The target was the glutamine-binding lipoprotein GlnH from Actinomycetes: MARDIFGVPSHVEYRILSAAERVTALQKSQVDIVVKTMSITCERRKLVNFSTVYLDANQRILAPRDSPITKVSDLSGKRVCVARGTTSLRRIREIAPPPVIVSVVNWADCLVALQQREIDAVSTDDTILAGLVEEDPYLHIVGPDMADQPYGVGINLDNTGLVRFVNGTLERIRNDGTWNTLYRKWLTVLGPAPAPPTPRYVD

The starting antibody Fv, with heavy (HC) and light (LC) chains each numbered sequentially, was: VH: QVQLQQPGAELVKPGASVKLSCKASGYDFTELDIHWVKQRPGRGLEWIGRIYPGAGVTAYNEKFKSKATLTVDKPSSTAYMALSSLTSADSAVYYCARLNEDYYPAFDYWGQGTTLTVSS VL: QAVVTQESALTTSPGETVTLTCRSSTGAVARGNLPNWVQEKPDHLFTGLIGGTSNRIPGVPARFSGSLIGDKAALTITGGQTEDEAIYFCALFLDSNWVFGGGTKLTVL

Structure prediction before any mutation:
Amino acid sequence: MARDIFGVPSHVEYRILSAAERVTALQKSQVDIVVKTMSITCERRKLVNFSTVYLDANQRILAPRDSPITKVSDLSGKRVCVARGTTSLRRIREIAPPPVIVSVVNWADCLVALQQREIDAVSTDDTILAGLVEEDPYLHIVGPDMADQPYGVGINLDNTGLVRFVNGTLERIRNDGTWNTLYRKWLTVLGPAPAPPTPRYVD
Amino acid sequence: QVQLQQPGAELVKPGASVKLSCKASGYDFTELDIHWVKQRPGRGLEWIGRIYPGAGVTAYNEKFKSKATLTVDKPSSTAYMALSSLTSADSAVYYCARLNEDYYPAFDYWGQGTTLTVSS
Amino acid sequence: QAVVTQESALTTSPGETVTLTCRSSTGAVARGNLPNWVQEKPDHLFTGLIGGTSNRIPGVPARFSGSLIGDKAALTITGGQTEDEAIYFCALFLDSNWVFGGGTKLTVL
């Protein structure tokens, strides 16, 4: 995106936000866009604009390889770690009987707690779990797809021009092979690259 | 301000059923679990079970599975516990409590309890 | 069946430090048992104090702290006050259930 605006990719200022801070930072114009694993939801669409979907993630389970947990029903009565301000909580609360939720600020804290056997599993987007498995290969991703997590770029409600610009950039990335290159670089632990998501204009 | 409001007392006959209520206010009722706890003199506290009001999903202590049924009414922000086939052993104070996950799961707010008396 | 054991009674004086303990029949208490501390005052007034071993619930006085000591969960009251006279329950998450202890009656003389 910066290359398309400035002709060089270096004209971007990065800010680190927690998952819980993403919507407020956009609303207060503290950032121009949020790309960080932000699932498009009806509730969030009332608060911010979104680009077209750039990645279809899905919620799954992370557990130690020696764990008996292999499917969603195995989470019943277990301690499941999630990060605050994420879409992962709703699906976990719907498991019958429900697990005990251990809520943390960052996904890295879930990784530490899992390694120390203070919790039984982590459940979130497969893209996020892939990053945690890179840190500790004794862990593995198990179970089926649990909840669709379509990612969009978050944009301030007042900046519809930026929405159109970002969508154009995503369309180029989908069509010129860049999307496949990025997927193969970062996400191959999830398997071979799927087709890029079909563009769906959400406004 | 968070509150869990319970009726003070219920008097019922053996063999009957009763439905105890817990009305929540001051927060989004659908977001956090409601737990039910039994207190008898000299016997401490016994965990009965929990319900997640957003989806109505329940978990029970095995001891209470055939005794208690947990439900919610979302429009009124009210949790219910039905107790069946009452005996004198069911005479106790019954509390509802909220489990808040923001403080690494904590029982942060409690109702004042309903004193259930099962007497002929 | 898991049993959670607490001292039945303890006596302290204003300004003193007292520690209440919470033991599990299933083994050493760990952070993964999610130790909770709850205060009961007269007329069934229950107030949450501590969740997840050491996390103080907002509004709880700083003199209350939670920890693990040896194989047990512990509630420490540093500089106890006369209004701290109450019954204190611990709860542990054991085998997919919450299990409460019998309660400790704290007397402040």
């Amino acid at each position: 995106m910066a290359r398309d605006i400035f002709g060089v990719p270096s004209h971007v200022e990065y800010r680190i936000l927690s998952a819980a801070e993403r919507v407020t930072a956009l609303q207060k114009s503290q950032v121009d866009i949020v790309v960080k694993t932000m699932s498009i939801t009806c509730e969030r669409r009332k608060l911010v604009n979104f680009s077209t979907v750039y990645l279809d993630a899905n919620q799954r389970i992370l557990a130690p390889r020696d764990s008996p947990i292999t499917k969603v029903s195995d989470l019943s009565g277990k301690r499941v770690c999630v990060a605050r301000g994420t879409t992962s909580l709703r699906r976990i609360r719907e498991i019958a009987p429900p697990p005990v939720i251990v809520s943390v600020v960052n996904w890295a804290d879930c990784l530490v707690a899992l390694q120390q056997r203070e919790i039984d599993a982590v459940s979130t987007d497969d893209t996020i779990l892939a990053g945690l498995v890179e840190e500790d290969p004794y862990l593995h991703i198990v179970g089926p797809d649990m909840a669709d997590q379509p990612y969009g770029v978050g944009i301030n409600l007042d900046n519809t021009g930026l929405v159109r610009f970002v969508n154009g950039t995503l369309e180029r990335i989908r069509n010129d092979g860049t999307w496949n290159t990025l997927y193969r670089k970062w996400l191959t632990v999830l398997g071979p690259a799927p087709a890029p998501p079909t563009p769906r204009y959400v406004d | 301000q968070v509150q869990l409001q319970q009726p003070g007392a219920e008097l019922v006959k053996p063999g009957a059923s009763v439905k105890l209520s817990c009305k929540a206010s001051g927060y989004d009722f659908t977001e956090l679990d409601i737990h039910w706890v039994k207190q008898r003199p000299g016997r401490g506290l016994e965990w009965i079970g929990r319900i997640y009001p957003g989806a109505g999903v329940t978990a029970y202590n095995e001891k209470f599975k055939s005794k208690a049924t947990l439900t919610v009414d979302k429009p009124s922000s009210t949790a219910y516990m039905a107790l069946s086939s009452l005996t004198s052993a069911d005479s106790a104070v019954y509390y509802c409590a909220r489990l808040n996950e923001d403080y690494y799961p904590a029982f942060d707010y409690w109702g004042q309890g309903t004193t259930l008396t099962v007497s002929s | 069946q898991a049993v959670v054991t607490q001292e039945s009674a303890l006596t302290t004086s204003p300004g003193e430090t007292v520690t209440l303990t919470c033991r599990s029949s299933t083994g050493a208490v760990a952070r993964g048992n999610l130790p909770n501390w709850v205060q009961e005052k007269p007329d069934h007034l229950f107030t949450g104090l501590i969740g997840g071993t050491s996390n103080r619930i907002p509004g709880v006085p700083a003199r209350f702290s939670g920890s693990l000591i040896g194989d047990k969960a512990a509630l420490t009251i540093t500089g106890g006050q006369t209004e701290d006279e109450a019954i204190y329950f611990c709860a542990l998450f054991l085998d997919s259930n919450w299990v409460f202890g019998g309660g400790t009656k704290l007397t402040v003389l």

All structures and outcomes were computed, not measured.

Round 1 tested HC T58I+Y104L. Thr58 in CDR-H2 grazed target Pro97 and Pro98, while Tyr104 in CDR-H3 packed against target strand residues Val102 and Val104. The pair made for a worse predicted binder, and the starting design remained the baseline. No reliable pose emerged. Leucine may have covered the valines less well than an aromatic ring, but the substitutions were not separated.

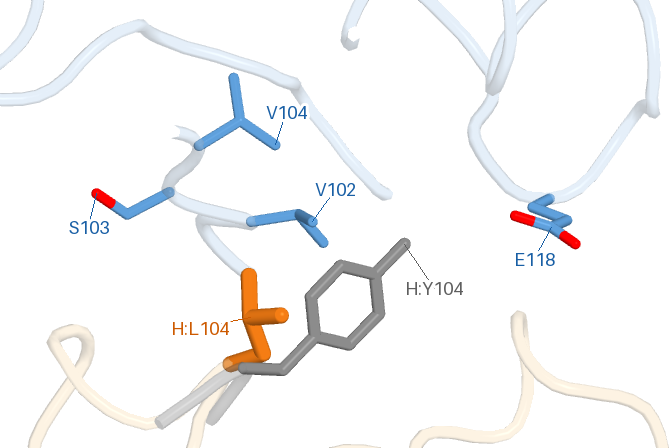
HC Y104L near target Val102, Ser103, Val104 and Glu118, with the old side chain gray, the new one orange and target residues blue. Dashes in these pictures mark polar contacts in a single prediction; the text goes by what most predictions agree on, which may be fewer bonds.

Round 2 combined HC P105W+LC G32Y. Pro105 lay against target Val102, and the backbone of Gly32 in CDR-L1 hydrogen-bonded to target Arg79. With both introduced, binding was predicted to weaken greatly. The variant could not be placed with confidence. Either large ring could have crowded the interface or reshaped its loop.

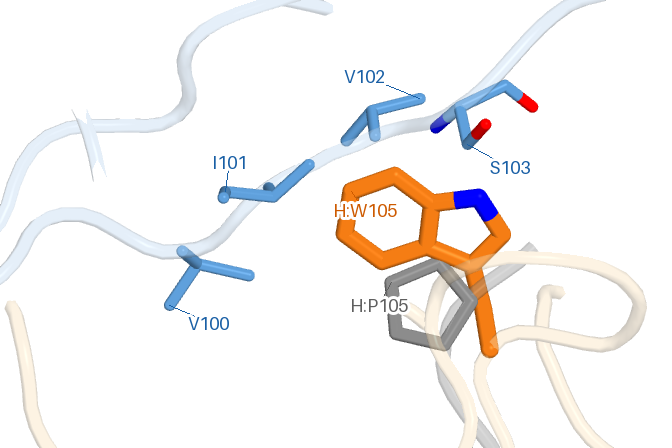
HC P105W, laid onto the baseline pose, near target Val100, Ile101, Val102 and Ser103.

Round 3 introduced HC T58D+E101D. Thr58 lay at the edge of the target prolines, while Glu101 in CDR-H3 formed a salt bridge with target Arg93 and packed against target Ile101. Predicted binding improved, and the variant became the baseline. Asp58 remained peripheral, whereas Asp101 kept its predecessor's contacts and added a backbone hydrogen bond with target Ser103. HC Tyr103 also paired with Ser103, backbone to backbone, and HC Asp102 exchanged a backbone hydrogen bond to target Arg84 for packing and a salt bridge. The shorter acid may have seated the loop closer to the strand, although this round did not isolate it.

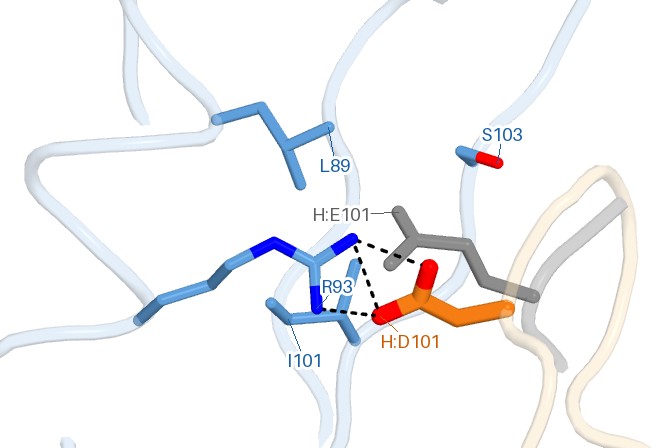
HC E101D near target Leu89, Arg93, Ile101 and Ser103.

Round 4 tested HC R50T. Arg50 in CDR-H2 packed against target Pro98 and hydrogen-bonded to the backbone of Pro98 and Pro99. The variant was predicted to bind about as well as the baseline and was not retained. Thr50 only brushed Pro98, and HC Asp102 stopped packing against target Arg84. The arginine's hydrogen bonds apparently brought little net benefit, perhaps because burying its charge was costly.

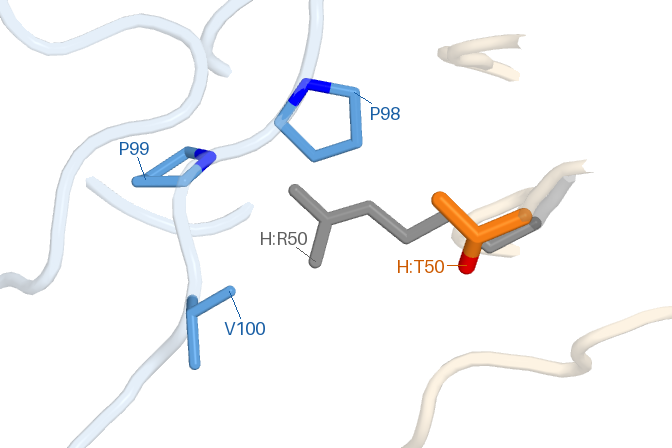
HC R50T near target Pro98, Pro99 and Val100.

Round 5 examined LC F93W in CDR-L3, where phenylalanine rested against target Arg79 and Val100. Predicted binding was essentially unaffected, and Phe93 stayed. Tryptophan kept these contacts and reached target Gly77, but LC Ser96 lost its packing there. The larger ring seemed to redistribute contact without adding much.

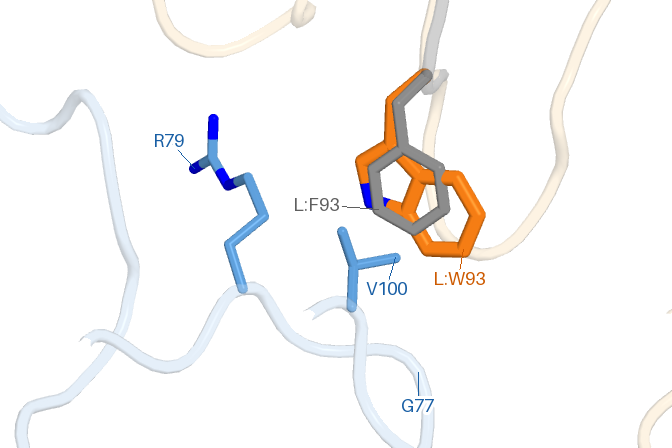
LC F93W near target Gly77, Arg79 and Val100.

Round 6 tested HC R50F, again replacing the arginine that contacted target Pro98 and Pro99. The substitution made for a better predicted binder and was carried forward. Phe50 packed against Pro98 without the hydrogen bonds, and HC Asp33 gained a salt bridge with target Arg93. HC contacts lost elsewhere were Val57 with target Glu94, Asp101 with Ser103, and the packing of Asp102 against Arg84. Aromatic rings stack well on proline, which could explain why phenylalanine helped where the smaller threonine had not.

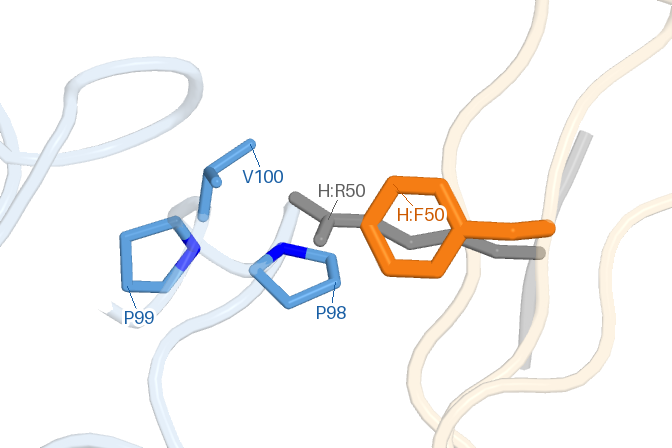
HC R50F near target Pro98, Pro99 and Val100.

Round 7 combined HC D58N+LC R31I. Asp58 lightly touched target Pro97 and Pro98, and Arg31 in CDR-L1 packed against and formed a salt bridge with target loop residue Glu118. Binding was predicted to weaken, so the baseline stood. Asn58 remained peripheral, Ile31 kept only the packing, and HC Asp101 regained its bond with target Ser103. The lost charge pair was the likeliest cause, though Asn58 may have contributed.

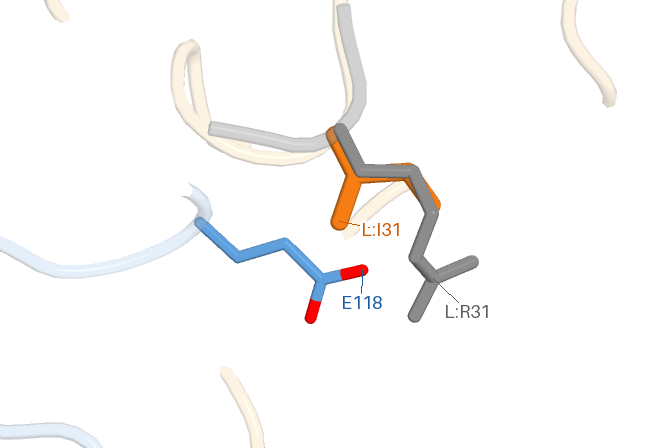
LC R31I beside target Glu118.

Round 8 introduced HC D33L+Y52I. Asp33 in CDR-H1 formed a salt bridge with target Arg93, and Tyr52 in CDR-H2 packed against the same helix residue. Predicted binding improved, and both substitutions entered the baseline. Leu33 scarcely touched Arg93, while Ile52 packed against both Arg93 and target Pro98. HC Asp101 bonded with target Ser103 again but left target Ile101, LC Leu34 gained packing on target Val102, and HC Tyr104 lost a hydrogen bond to target Glu118. With Asp101 already pairing with Arg93, nonpolar packing may have been worth more than another acid, but neither substitution could be credited alone.

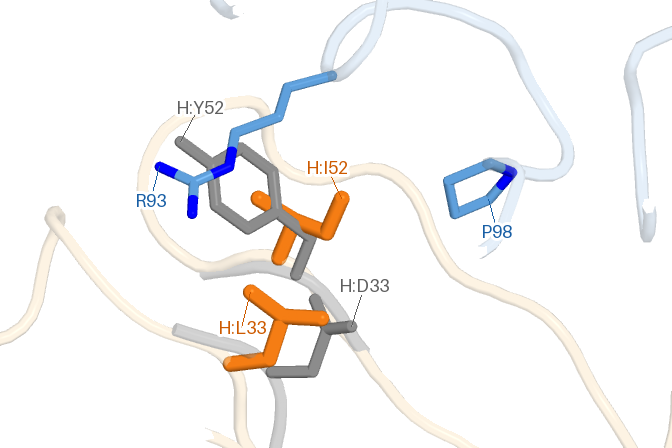
HC D33L+Y52I near target Arg93 and Pro98.

Round 9 tested the reversion HC D101E. Asp101 held the salt bridge to target Arg93 and the backbone hydrogen bond with target Ser103. The variant was predicted to be a far weaker binder and was discarded. Glu101 kept the salt bridge but left Ser103, instead packing against target Ile101 and bonding to its backbone. HC Asp102 lost a backbone hydrogen bond to target Arg84, and LC Leu34 lost contact with target Val102. The extra methylene probably shifted CDR-H3, supporting a role for the shorter acid in round 3.

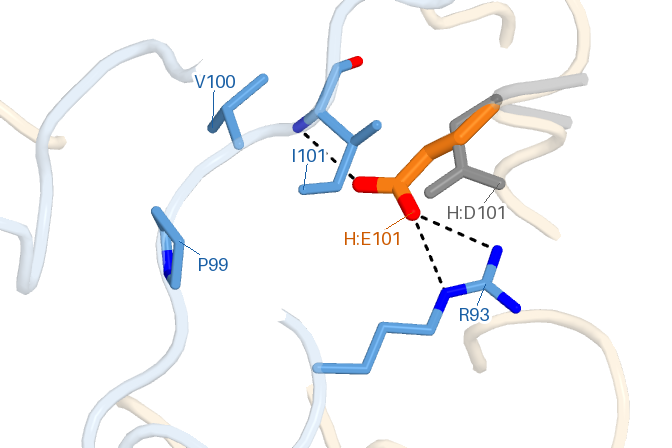
HC D101E near target Arg93, Pro99, Val100 and Ile101.

Round 10 examined HC D101S+Y103T. Asp101 engaged target Arg93 and Ser103, and Tyr103 shared a backbone hydrogen bond with Ser103. Predicted binding suffered severely, and the baseline was kept. No dependable pose was obtained. Serine could not supply the salt bridge, and β-branched threonine may have altered the loop, but their separate effects were unknown.

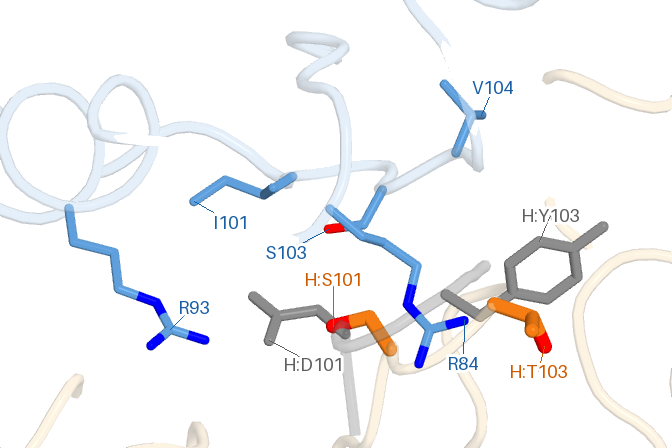
HC D101S+Y103T, laid onto the baseline pose, near target Arg84, Arg93, Ile101, Ser103 and Val104.

Round 11 combined HC F50L+LC L34D. Phe50 packed against target Pro98, and Leu34 in CDR-L1 against target Arg79 and Val102. The pair made for a much worse predicted binder and was dropped. Its position on the target was uncertain. Placing a charge against Val102 was a plausible penalty despite the nearby arginine, as was removing the ring from Pro98.

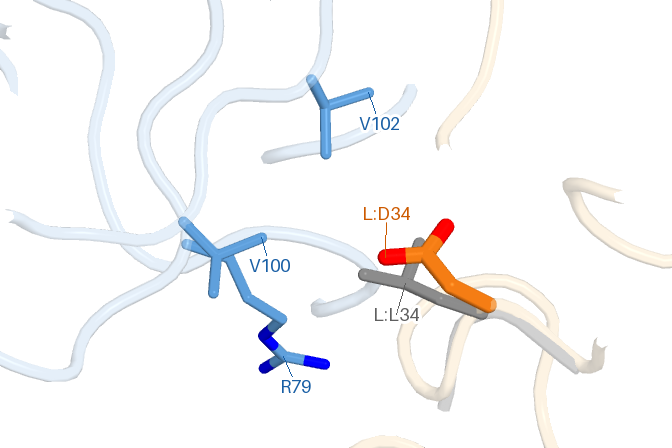
LC L34D, laid onto the baseline pose, near target Arg79, Val100 and Val102.

Round 12 tested HC L33Y, at a leucine that only grazed target Arg93. With tyrosine introduced, binding was predicted to weaken, and Leu33 stayed. Tyr33 hydrogen-bonded to the backbone of target Ile101, against which HC Asp101 now packed, while HC Ala59 lost contact with target Pro98. The bulkier ring may have displaced its neighbors at a cost the new bond did not repay.

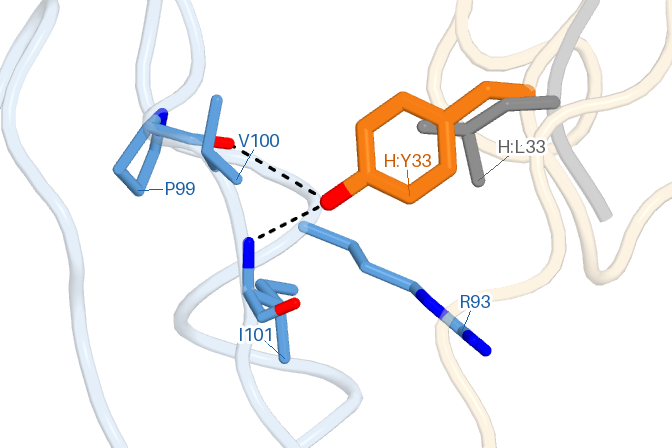
HC L33Y near target Arg93, Pro99, Val100 and Ile101.

Round 13 introduced HC E31S in CDR-H1, where the glutamate's backbone hydrogen-bonded to target Arg93. Predicted binding was greatly weakened, and the substitution was rejected. No credible pose was found. Serine could in principle make the same backbone bond, so the contacts did not explain the result, although lost attraction to Arg93 was a possibility.

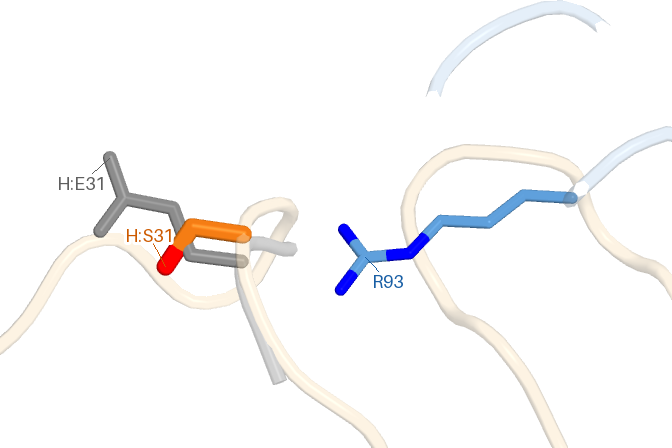
HC E31S beside target Arg93.

Round 14 tested LC N33F+L34I. Asn33 brushed target Arg79, and Leu34 packed against Arg79 and target Val102. The variant was the weaker predicted binder, leaving the baseline unchanged. Phe33 made similarly little contact, and Ile34 kept Arg79 but lost Val102. Isoleucine's different branching may have shortened its reach, though an effect of Phe33 was not excluded.

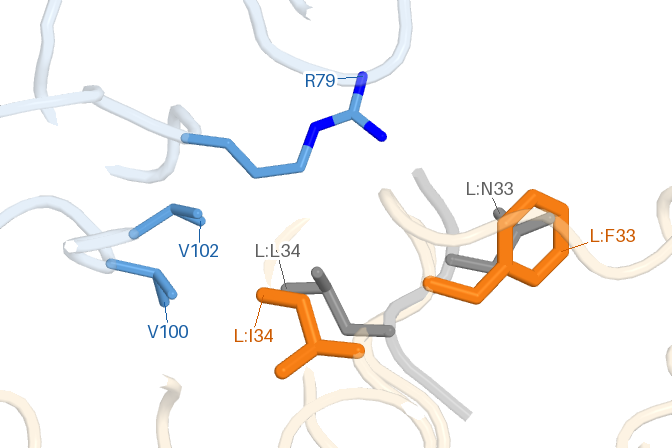
LC N33F+L34I near target Arg79, Val100 and Val102.

The best design was the round 8 variant, carrying HC D33L+R50F+Y52I+T58D+E101D and an unchanged LC. It was predicted to bind far better than the starting design, with moderate confidence in the modelled interface.

Its sequence was: VH: QVQLQQPGAELVKPGASVKLSCKASGYDFTELLIHWVKQRPGRGLEWIGFIIPGAGVDAYNEKFKSKATLTVDKPSSTAYMALSSLTSADSAVYYCARLNDDYYPAFDYWGQGTTLTVSS VL: QAVVTQESALTTSPGETVTLTCRSSTGAVARGNLPNWVQEKPDHLFTGLIGGTSNRIPGVPARFSGSLIGDKAALTITGGQTEDEAIYFCALFLDSNWVFGGGTKLTVL

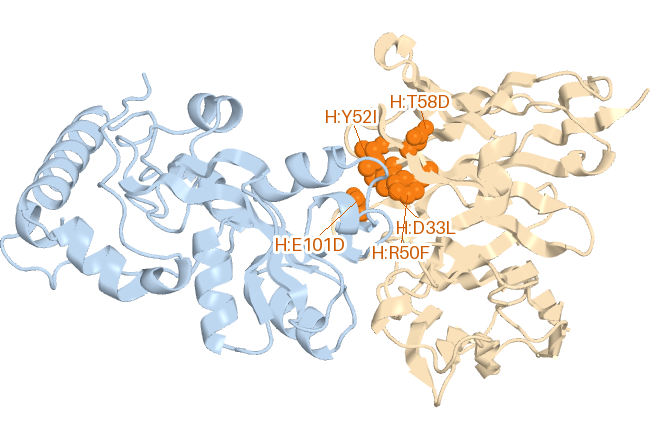
The final complex, with the target pale blue, the binder pale orange and side chains that differ from the start as orange spheres.

Overall, the predictions favored acidic residues facing target Arg93 and Arg84, with nonpolar packing on Pro98 and the valine-rich strand. The clearest single-position preferences were aspartate over glutamate at HC 101, glutamate over serine at HC 31, an aromatic ring at HC 50, and leucine over tyrosine at HC 33. Paired substitutions gave less direct support for HC Ile52 between target Arg93 and Pro98, LC Arg31 opposite target Glu118, and HC Tyr104, HC Pro105 and LC Leu34 over target Val102. HC Asp102 paired with target Arg84 but was never varied, and LC 93 accepted either phenylalanine or tryptophan. The predictions argued against lengthening or neutralizing HC Asp101 and, more tentatively, against placing charge on target Val102 or large rings at HC 105 and LC 32.